The target is a bacterial DUF2203 domain-containing protein.

Target sequence: MNPKFFTVEEANALIGFLENTLERIRRNRQRYLWLLEEIAILKLIVECGAQKASRDSVELEEKTQELKAVEAEIEKARATVRDTGCILKDEERGMVDFFSIQNNTVVYLSWKKGEDNVKFWRSIRDADSNVRRPLEGSPST

Starting minibinder sequence: DDADDYVKRYSEYLMRRLHEAMQRVAEEAENDDDDNEEAREFLEKLEKQYRRLVRKYILLYYQEEEEEEEEEEDEEEED

The two are predicted to dock like this:
């Protein structure tokens, strides 16, 4: 109901989890797309073979069940990210937003897969923008 | 890696199965005295998928080479 507000330190503490989870999502999305392609081809082959129980029909059913399982794995991974309070801004690019209060202003802290720490922020009014502004000054360790 | 090997092997399998289906549909159409628009439509769909898989398979092969070259090709435009 209420968003969690992150400090830079709290957001940084999630990077390891986010890297692993985003990679798991990426891999399963790739599997999902490959399964869609395999299923479409198998459906066509089964359609052309018409009326015959065949190994293609059995394989089609197996791939269909695997597709459902992969979809469930993707949603489960997305849910674990949502449970932290983060926002998956762009799964494909690996961009994550964190609600934060900086200089008495609500902003998004912005992190992208591959970055060692949170270095950027975005205005909360830029919902569709990928433009990120550097945090002022170097982060104090 | 193992995912790329899986996709390559399964693409080869599906290409073979598509080719077999095209041959079967073509043979059945030849044994039928009527013009078989359904068979022609099936052949068109099968061939489209076959060509798409061939292209994807080639791109997977070249993608492995491109990834190695991208590490060298990460040339920035220098002013």
């Amino acid at each position: 109901m209420n968003p969690k507000f992150f400090t830079v330190e709290e957001a940084n503490a999630l990077i390891g989890f986010l890297e692993n989870t985003l990679e798991r999502i990426r891999r399963n999305r790739q599997r999902y797309l490959w399964l869609l392609e395999e299923i479409a081809i198998l459906k066509l082959i089964v359609e052309c073979g018409a009326q015959k129980a065949s190994r293609d029909s059995v394989e089609l059913e197996e791939k269909t069940q695997e597709l459902k399982a992969v979809e469930a794995e993707i949603e489960k991974a997305r849910a674990t990210v949502r449970d932290t309070g983060c926002i998956l801004k762009d799964e494909e690019r690996g961009m994550v937003d964190f609600f934060s209060i900086q200089n008495n202003t609500v902003v998004y802290l912005s992190w992208k897969k591959g970055e060692d720490n949170v270095k950027f922020w975005r205005s909360i009014r830029d919902a569709d923008s990928n433009v990120r502004r550097p945090l002022e000054g170097s982060p104090s360790t | 890696d193992d995912a790329d090997d899986y996709v390559k092997r399964y693409s080869e399998y599906l290409m073979r199965r598509l080719h077999e289906a095209m041959q079967r549909v073509a043979e059945e159409a030849e044994n039928d005295d009527d013009d078989n628009e359904e068979a022609r439509e099936f052949l068109e769909k099968l061939e489209k998928q076959y060509r798409r898989l061939v292209r994807k398979y080639i791109l997977l092969y070249y993608q492995e080479e491109e990834e190695e070259e991208e590490e060298e090709e990460d040339e920035e435009e220098e002013d």

All structures and outcomes here are computed, reflecting predicted interface quality without any experimental support.

## Mutant 1

What do L18S and R24M, both in the binder's first helix, do to the starting design?

They are predicted to impair binding. Leu18 rests against the target's Ile41 and Ile45, which serine only grazes, while position 24 makes little contact either way. Losing the cover over these hydrophobic residues is the likely cost.

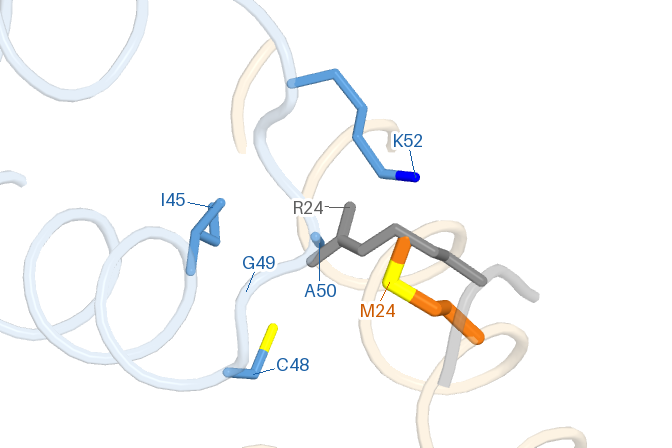
R24M, with the old side chain gray, the new one orange, and target Ile45, Cys48, Gly49, Ala50 and Lys52 blue. Only one of the repeated predictions is pictured each time, with dashes for its possible hydrogen bonds; the discussion ignores those that don't recur across predictions.

## Mutant 2

How does Y10K fare alongside L18Y, F42N and K45F?

The mutant is far inferior to the start by the score. It cannot be placed reliably, so only the old contacts offer clues: Tyr10 hydrogen-bonds to target Glu59, and Phe42, in the second helix, leans on target Glu47 and Cys48. Losing either ring may matter.

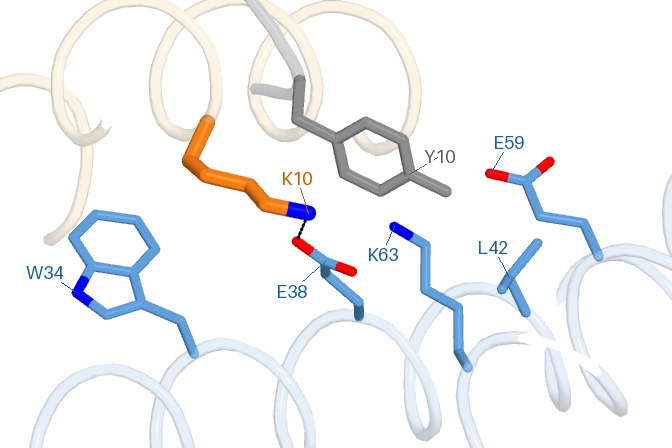
Y10K beside target Trp34, Glu38, Leu42, Glu59 and Lys63.

## Mutant 3

What if L14V and R24V put valines in the first helix?

Binding is predicted to be greatly impaired. Leu14 nestles among target Glu38, Ile41 and Leu42. Valine is shorter and less suited to helices, a plausible cause, though there is no dependable model of this complex.

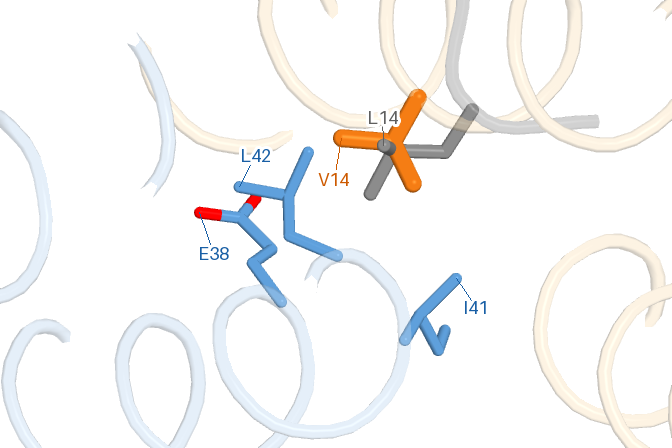
L14V beside target Glu38, Ile41 and Leu42.

## Mutant 4

What comes of L14F, R17D, F42S and K56H?

By the score, this is far inferior to the start, and its placement is uncertain. Arg17 and Lys56 originally form salt bridges with target Asp56 and Glu37, respectively. Aspartate at 17 would instead set one acid against another.

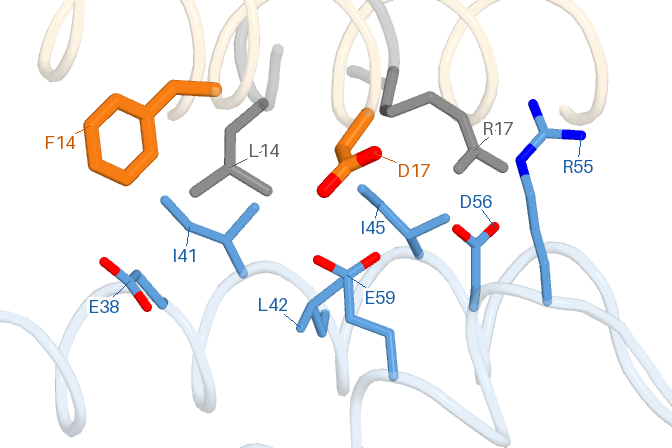
R17D and L14F, laid onto the earlier pose, near target Glu38, Ile41, Asp56 and Glu59.

## Mutant 5

Where do Y10T, R17N, L18I and L53F lead?

They are predicted to impair binding severely. No trustworthy arrangement emerges, but threonine lacks Tyr10's reach toward target Glu59, and asparagine lacks Arg17's charge for target Asp56. No single substitution can be blamed.

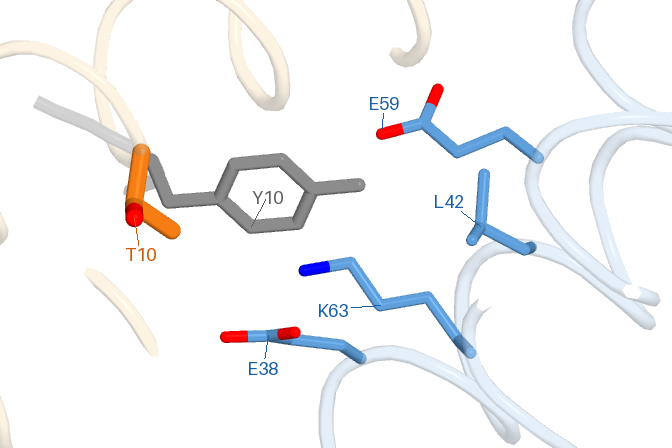
Y10T, laid onto the earlier pose, near target Glu38, Leu42, Glu59 and Lys63.

## Mutant 6

What about just Y10F and R17T?

This pair is far inferior to the start by the score, with no clear docking position. Phenylalanine keeps the ring but drops the hydroxyl that bonds to target Glu59, and threonine cannot form a salt bridge. Polar links to the target's acids appear important.

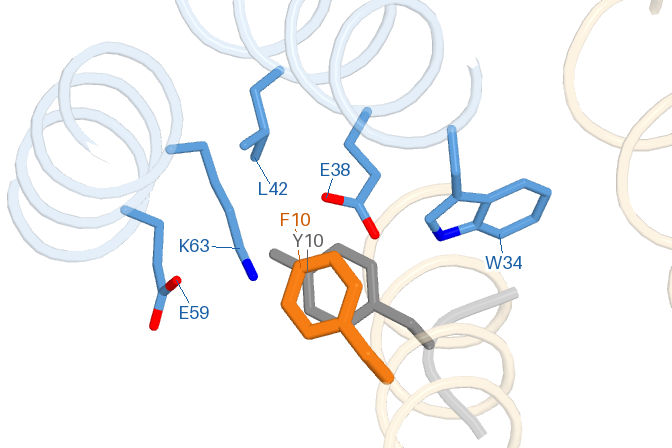
Y10F beside target Trp34, Glu38, Leu42, Glu59 and Lys63.

## Mutant 7

What happens when V7L joins Q49L, R52H and L53R in the second helix?

Predicted binding is about unchanged, so the start remains the best design so far. The binder shifts, with Leu7 still against target Trp34 and Leu49 meeting target Leu44. His52 gives up the salt bridge to target Glu37 while Arg53 forms one, perhaps compensating.

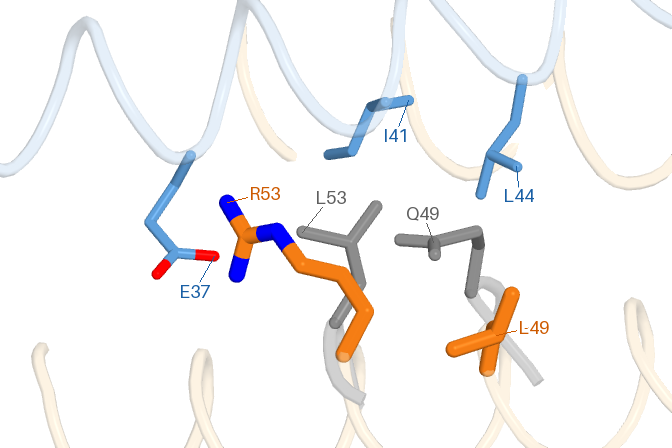
L53R and Q49L near target Glu37, Ile41 and Leu44, with the old binder laid onto the new pose.

## Mutant 8

How do A3N, V7G, L14F and Q49L perform together?

They are predicted to impair binding greatly, and the mutant's position is unresolved. Ala3 and Val7 originally touch target Trp34. Glycine removes a side chain there and may loosen the helix, while phenylalanine may crowd Leu14's site.

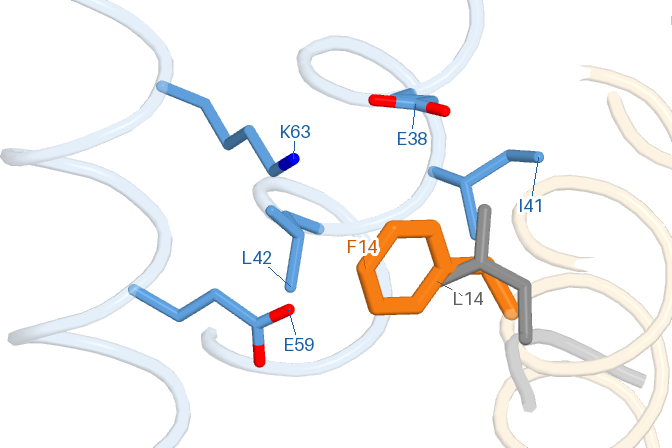
L14F beside target Glu38, Ile41, Leu42, Glu59 and Lys63.

## Mutant 9

What is the effect of V7K with L53Y?

The mutant is superior by the score and becomes the best design so far. Tyr53 keeps leucine's contact with target Ile41 and adds a hydrogen bond to Glu37, which seems to suit this border between hydrophobic and acidic surface. Lys7 only brushes target Trp34, while Arg17 gains a salt bridge to target Glu59.

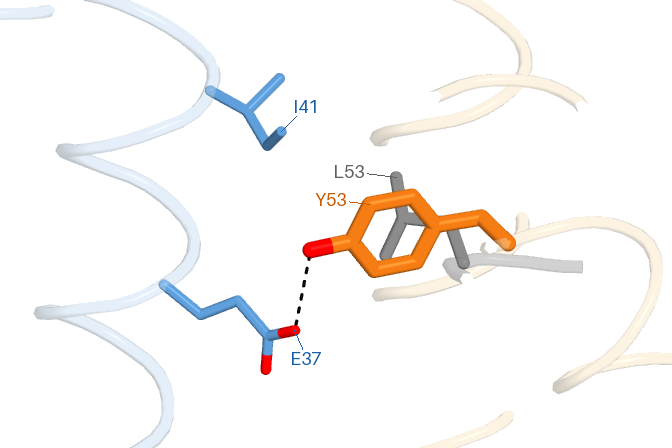
L53Y beside target Glu37 and Ile41.

## Mutant 10

On that background, what do Y6D, R17Y, E20G and Y53F do?

They are predicted to impair binding sharply. The complex cannot be modelled with confidence, but tyrosine cannot replace Arg17's salt bridges to target Asp56 and Glu59, and Phe53 has no hydroxyl for target Glu37. Tyr6's ring against target Trp34 also goes.

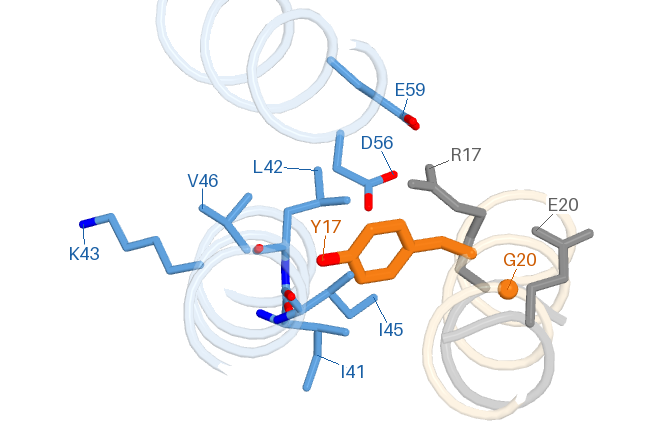
R17Y and E20G, laid onto the earlier pose, near target Leu42, Ile45, Asp56 and Glu59.

## Mutant 11

What follows from reversing charges with D5K and E12R?

The mutant is about level by the score and is not kept. Neither position holds a lasting contact with the target, before or after. The binder shifts and trades contacts, with Tyr10 replacing Tyr13 as the hydrogen-bond partner of target Glu59.

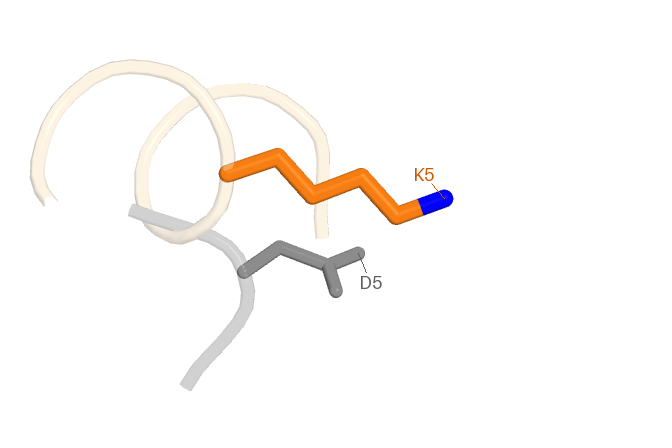
D5K, with no target residue near enough to draw.

## Mutant 12

How does the design respond to L14K and Q49Y?

It becomes far inferior by the score, with no reliable bound arrangement. Leu14 and Gln49 both touch target Ile41 beforehand. A charge beside that hydrophobic residue could be costly, as could tyrosine's bulk.

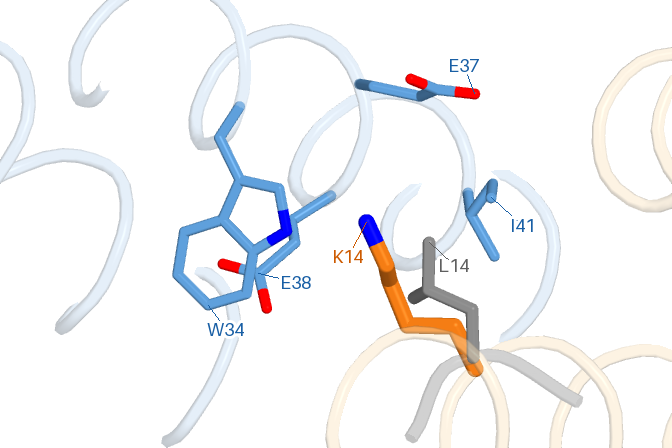
L14K beside target Trp34, Glu37, Glu38 and Ile41.

## Mutant 13

What results from Y10H, R24D, K45R and V54L?

They are predicted to improve binding, and all are carried forward. In the preceding design, Tyr10 lies against target Trp34, Glu37 and Glu38. His10 keeps those contacts and hydrogen-bonds to both glutamates, a possible source of the gain, though not an isolated one.

Arg45 preserves lysine's salt bridge to target Glu47. Asp24 loses arginine's bridge to target Asp56 but also its repulsion from target Arg55. Position 54 stays off the interface.

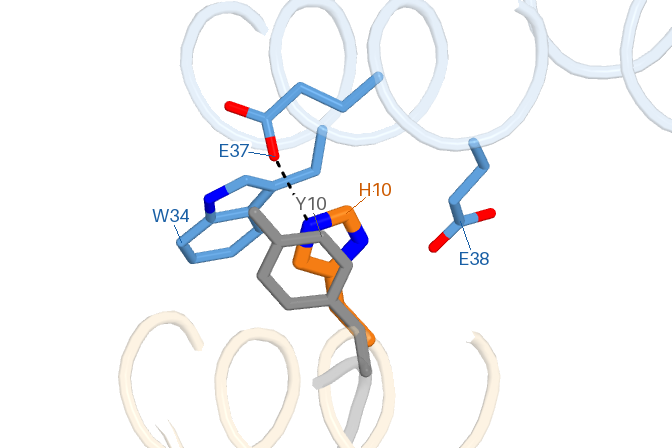
Y10H beside target Trp34, Glu37 and Glu38.

## Mutant 14

What do Y6E, A21K, E28M and Y53Q bring?

This mutant is superior by the score and is now the best design so far. Where Ala21 meets only target Ile45, Lys21 also reaches Cys48, forms a salt bridge with Asp56 and hydrogen-bonds to the backbone of Gly49 and Gln51 in a target loop. Its hydrocarbon stem and charged tip both find partners.

Glu6 adds a salt bridge to target Arg27, Met28 touches target Ala50 instead of Gln51, and Gln53 retains the hydrogen bond to target Glu37. The credit may be shared.

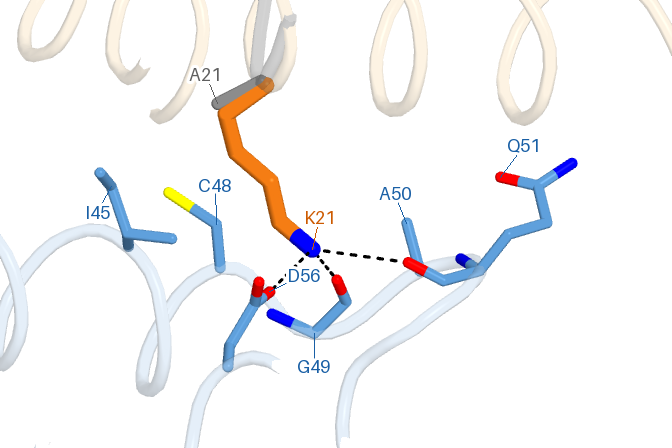
A21K beside target Ile45, Cys48, Gly49, Ala50, Gln51 and Asp56.

## Mutant 15

How does a mutant with V25Y and R45H compare?

It is far inferior by the score. Tyr25 gains a hydrogen bond to the backbone of target Cys48, but His45 loses the salt bridge to target Glu47, and Lys21 loses its bonds to the loop backbone. Those losses apparently outweigh the gain.

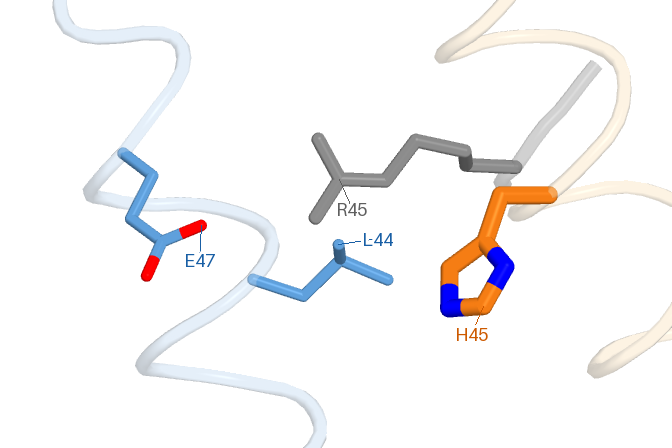
R45H beside target Leu44 and Glu47.

## Mutant 16

What about D5K and E6D, near the binder's N-terminus?

Predicted binding stays much the same, and neither is kept. Position 5 remains out of contact. The shorter Asp6 still touches target Trp34 but loses the salt bridge to target Arg27, suggesting that this bridge contributes little.

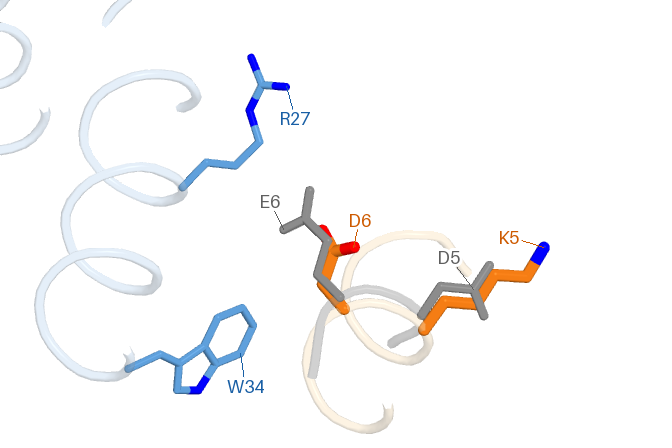
E6D and D5K with target Arg27 and Trp34.

## Mutant 17

Where do D1E, L14S, D24Q and R45M leave the design?

They are predicted to impair binding heavily. Serine only skims target Glu38 and Ile41, where Leu14 sits snugly. The uncharged Gln24 and Met45 forfeit salt bridges to target Lys52 and Glu47, and Lys21 lets go of the loop backbone. Position 1 has little contact to lose.

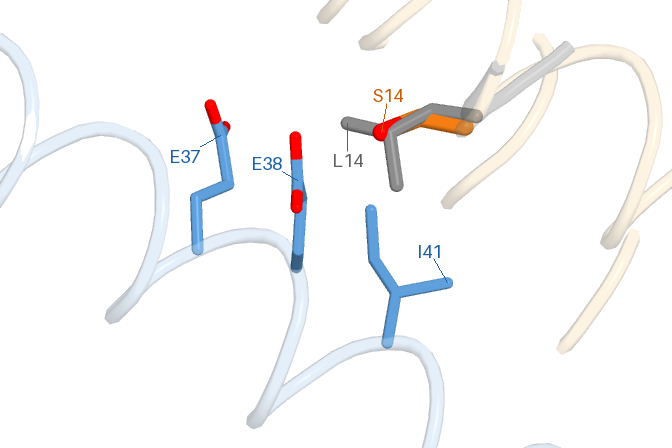
L14S beside target Glu37, Glu38 and Ile41.

## Mutant 18

What happens with K7E, L18M, K21T and R52K?

The result is inferior by the score. Glu7 and Met18 maintain contact with target Trp34 and Ile41, respectively. Thr21 keeps only target Ile45, probably being too short for the loop and lacking a charge for Asp56. Lys52 drops the salt bridge to target Glu37, and Arg45 loses its own to target Glu47.

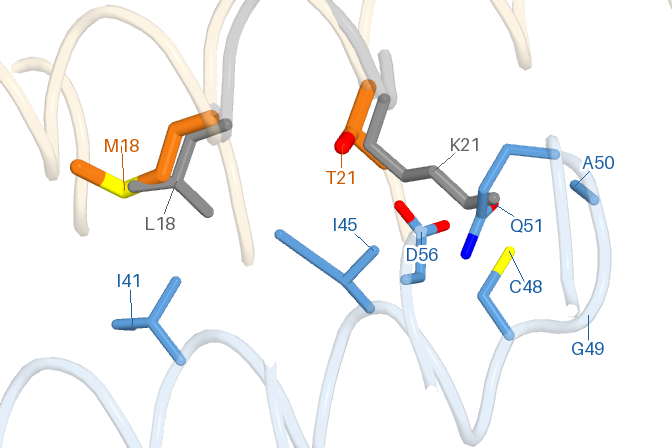
K21T and L18M near target Ile41, Ile45, Cys48, Gly49, Gln51 and Asp56.

## Mutant 19

What is the outcome of R17H, D24L, E27H and L46Y?

Binding is predicted to be greatly impaired, and the mutant finds no convincing placement. Arg17's salt bridges to target Asp56 and Glu59 would probably vanish, along with Asp24's to target Lys52. Tyrosine may also overfill Leu46's place against target Leu44 and Cys48.

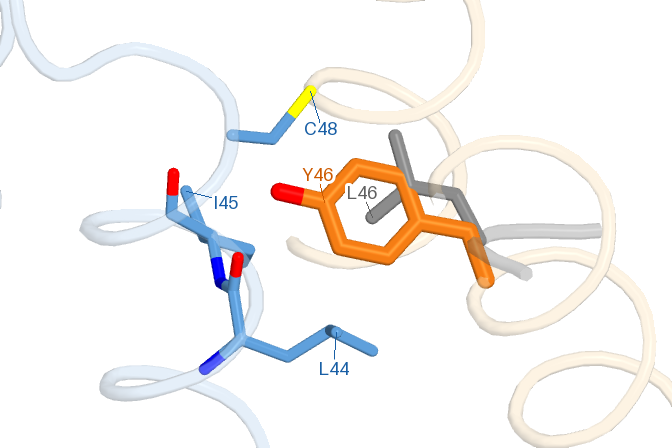
L46Y beside target Leu44, Ile45 and Cys48.

## The design and its lessons

The overall best is mutant 14, far superior to the start by the score and with a confidently predicted interface. It carries Y6E, V7K, Y10H, A21K, R24D, E28M, K45R, L53Q and V54L.

Final sequence: DDADDEKKRHSEYLMRRLHEKMQDVAEMAENDDDDNEEAREFLERLEKQYRRQLRKYILLYYQEEEEEEEEEEDEEEED

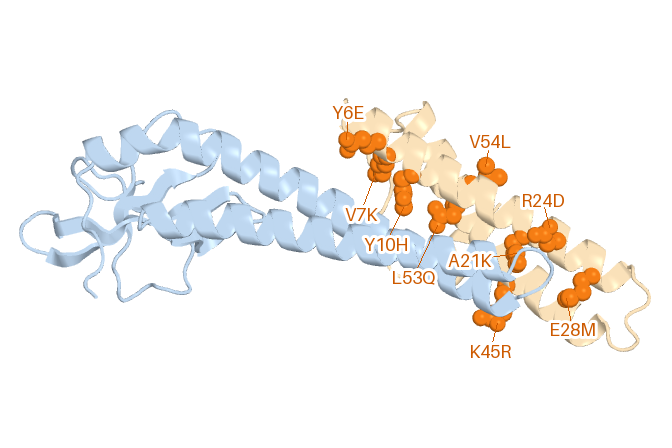
The whole final complex, with the target pale blue, the binder pale orange and side chains that differ from the start as orange spheres.

What does this target want from a binder?

The predictions favor a hydrophobic center ringed by polar partners, although substitutions tested in groups leave each role an inference. Binder Leu14, Leu18, Phe42 and Leu46 cover the target's strip of Ile41, Leu44 and Cys48.

Around it, the target's acids appear to want positive charges and hydrogen-bond donors. The binder offers Arg17 to Asp56 and Glu59, Arg45 to Glu47, His10 to Glu37 and Glu38, and Arg52, Lys56 and glutamine or tyrosine at 53 to Glu37. A long lysine at 21 reaches both Asp56 and the target's loop backbone.

The predictions argue against resizing or charging Leu14, replacing Leu18, shortening Lys21, or removing the positive charge at binder position 17 or 45.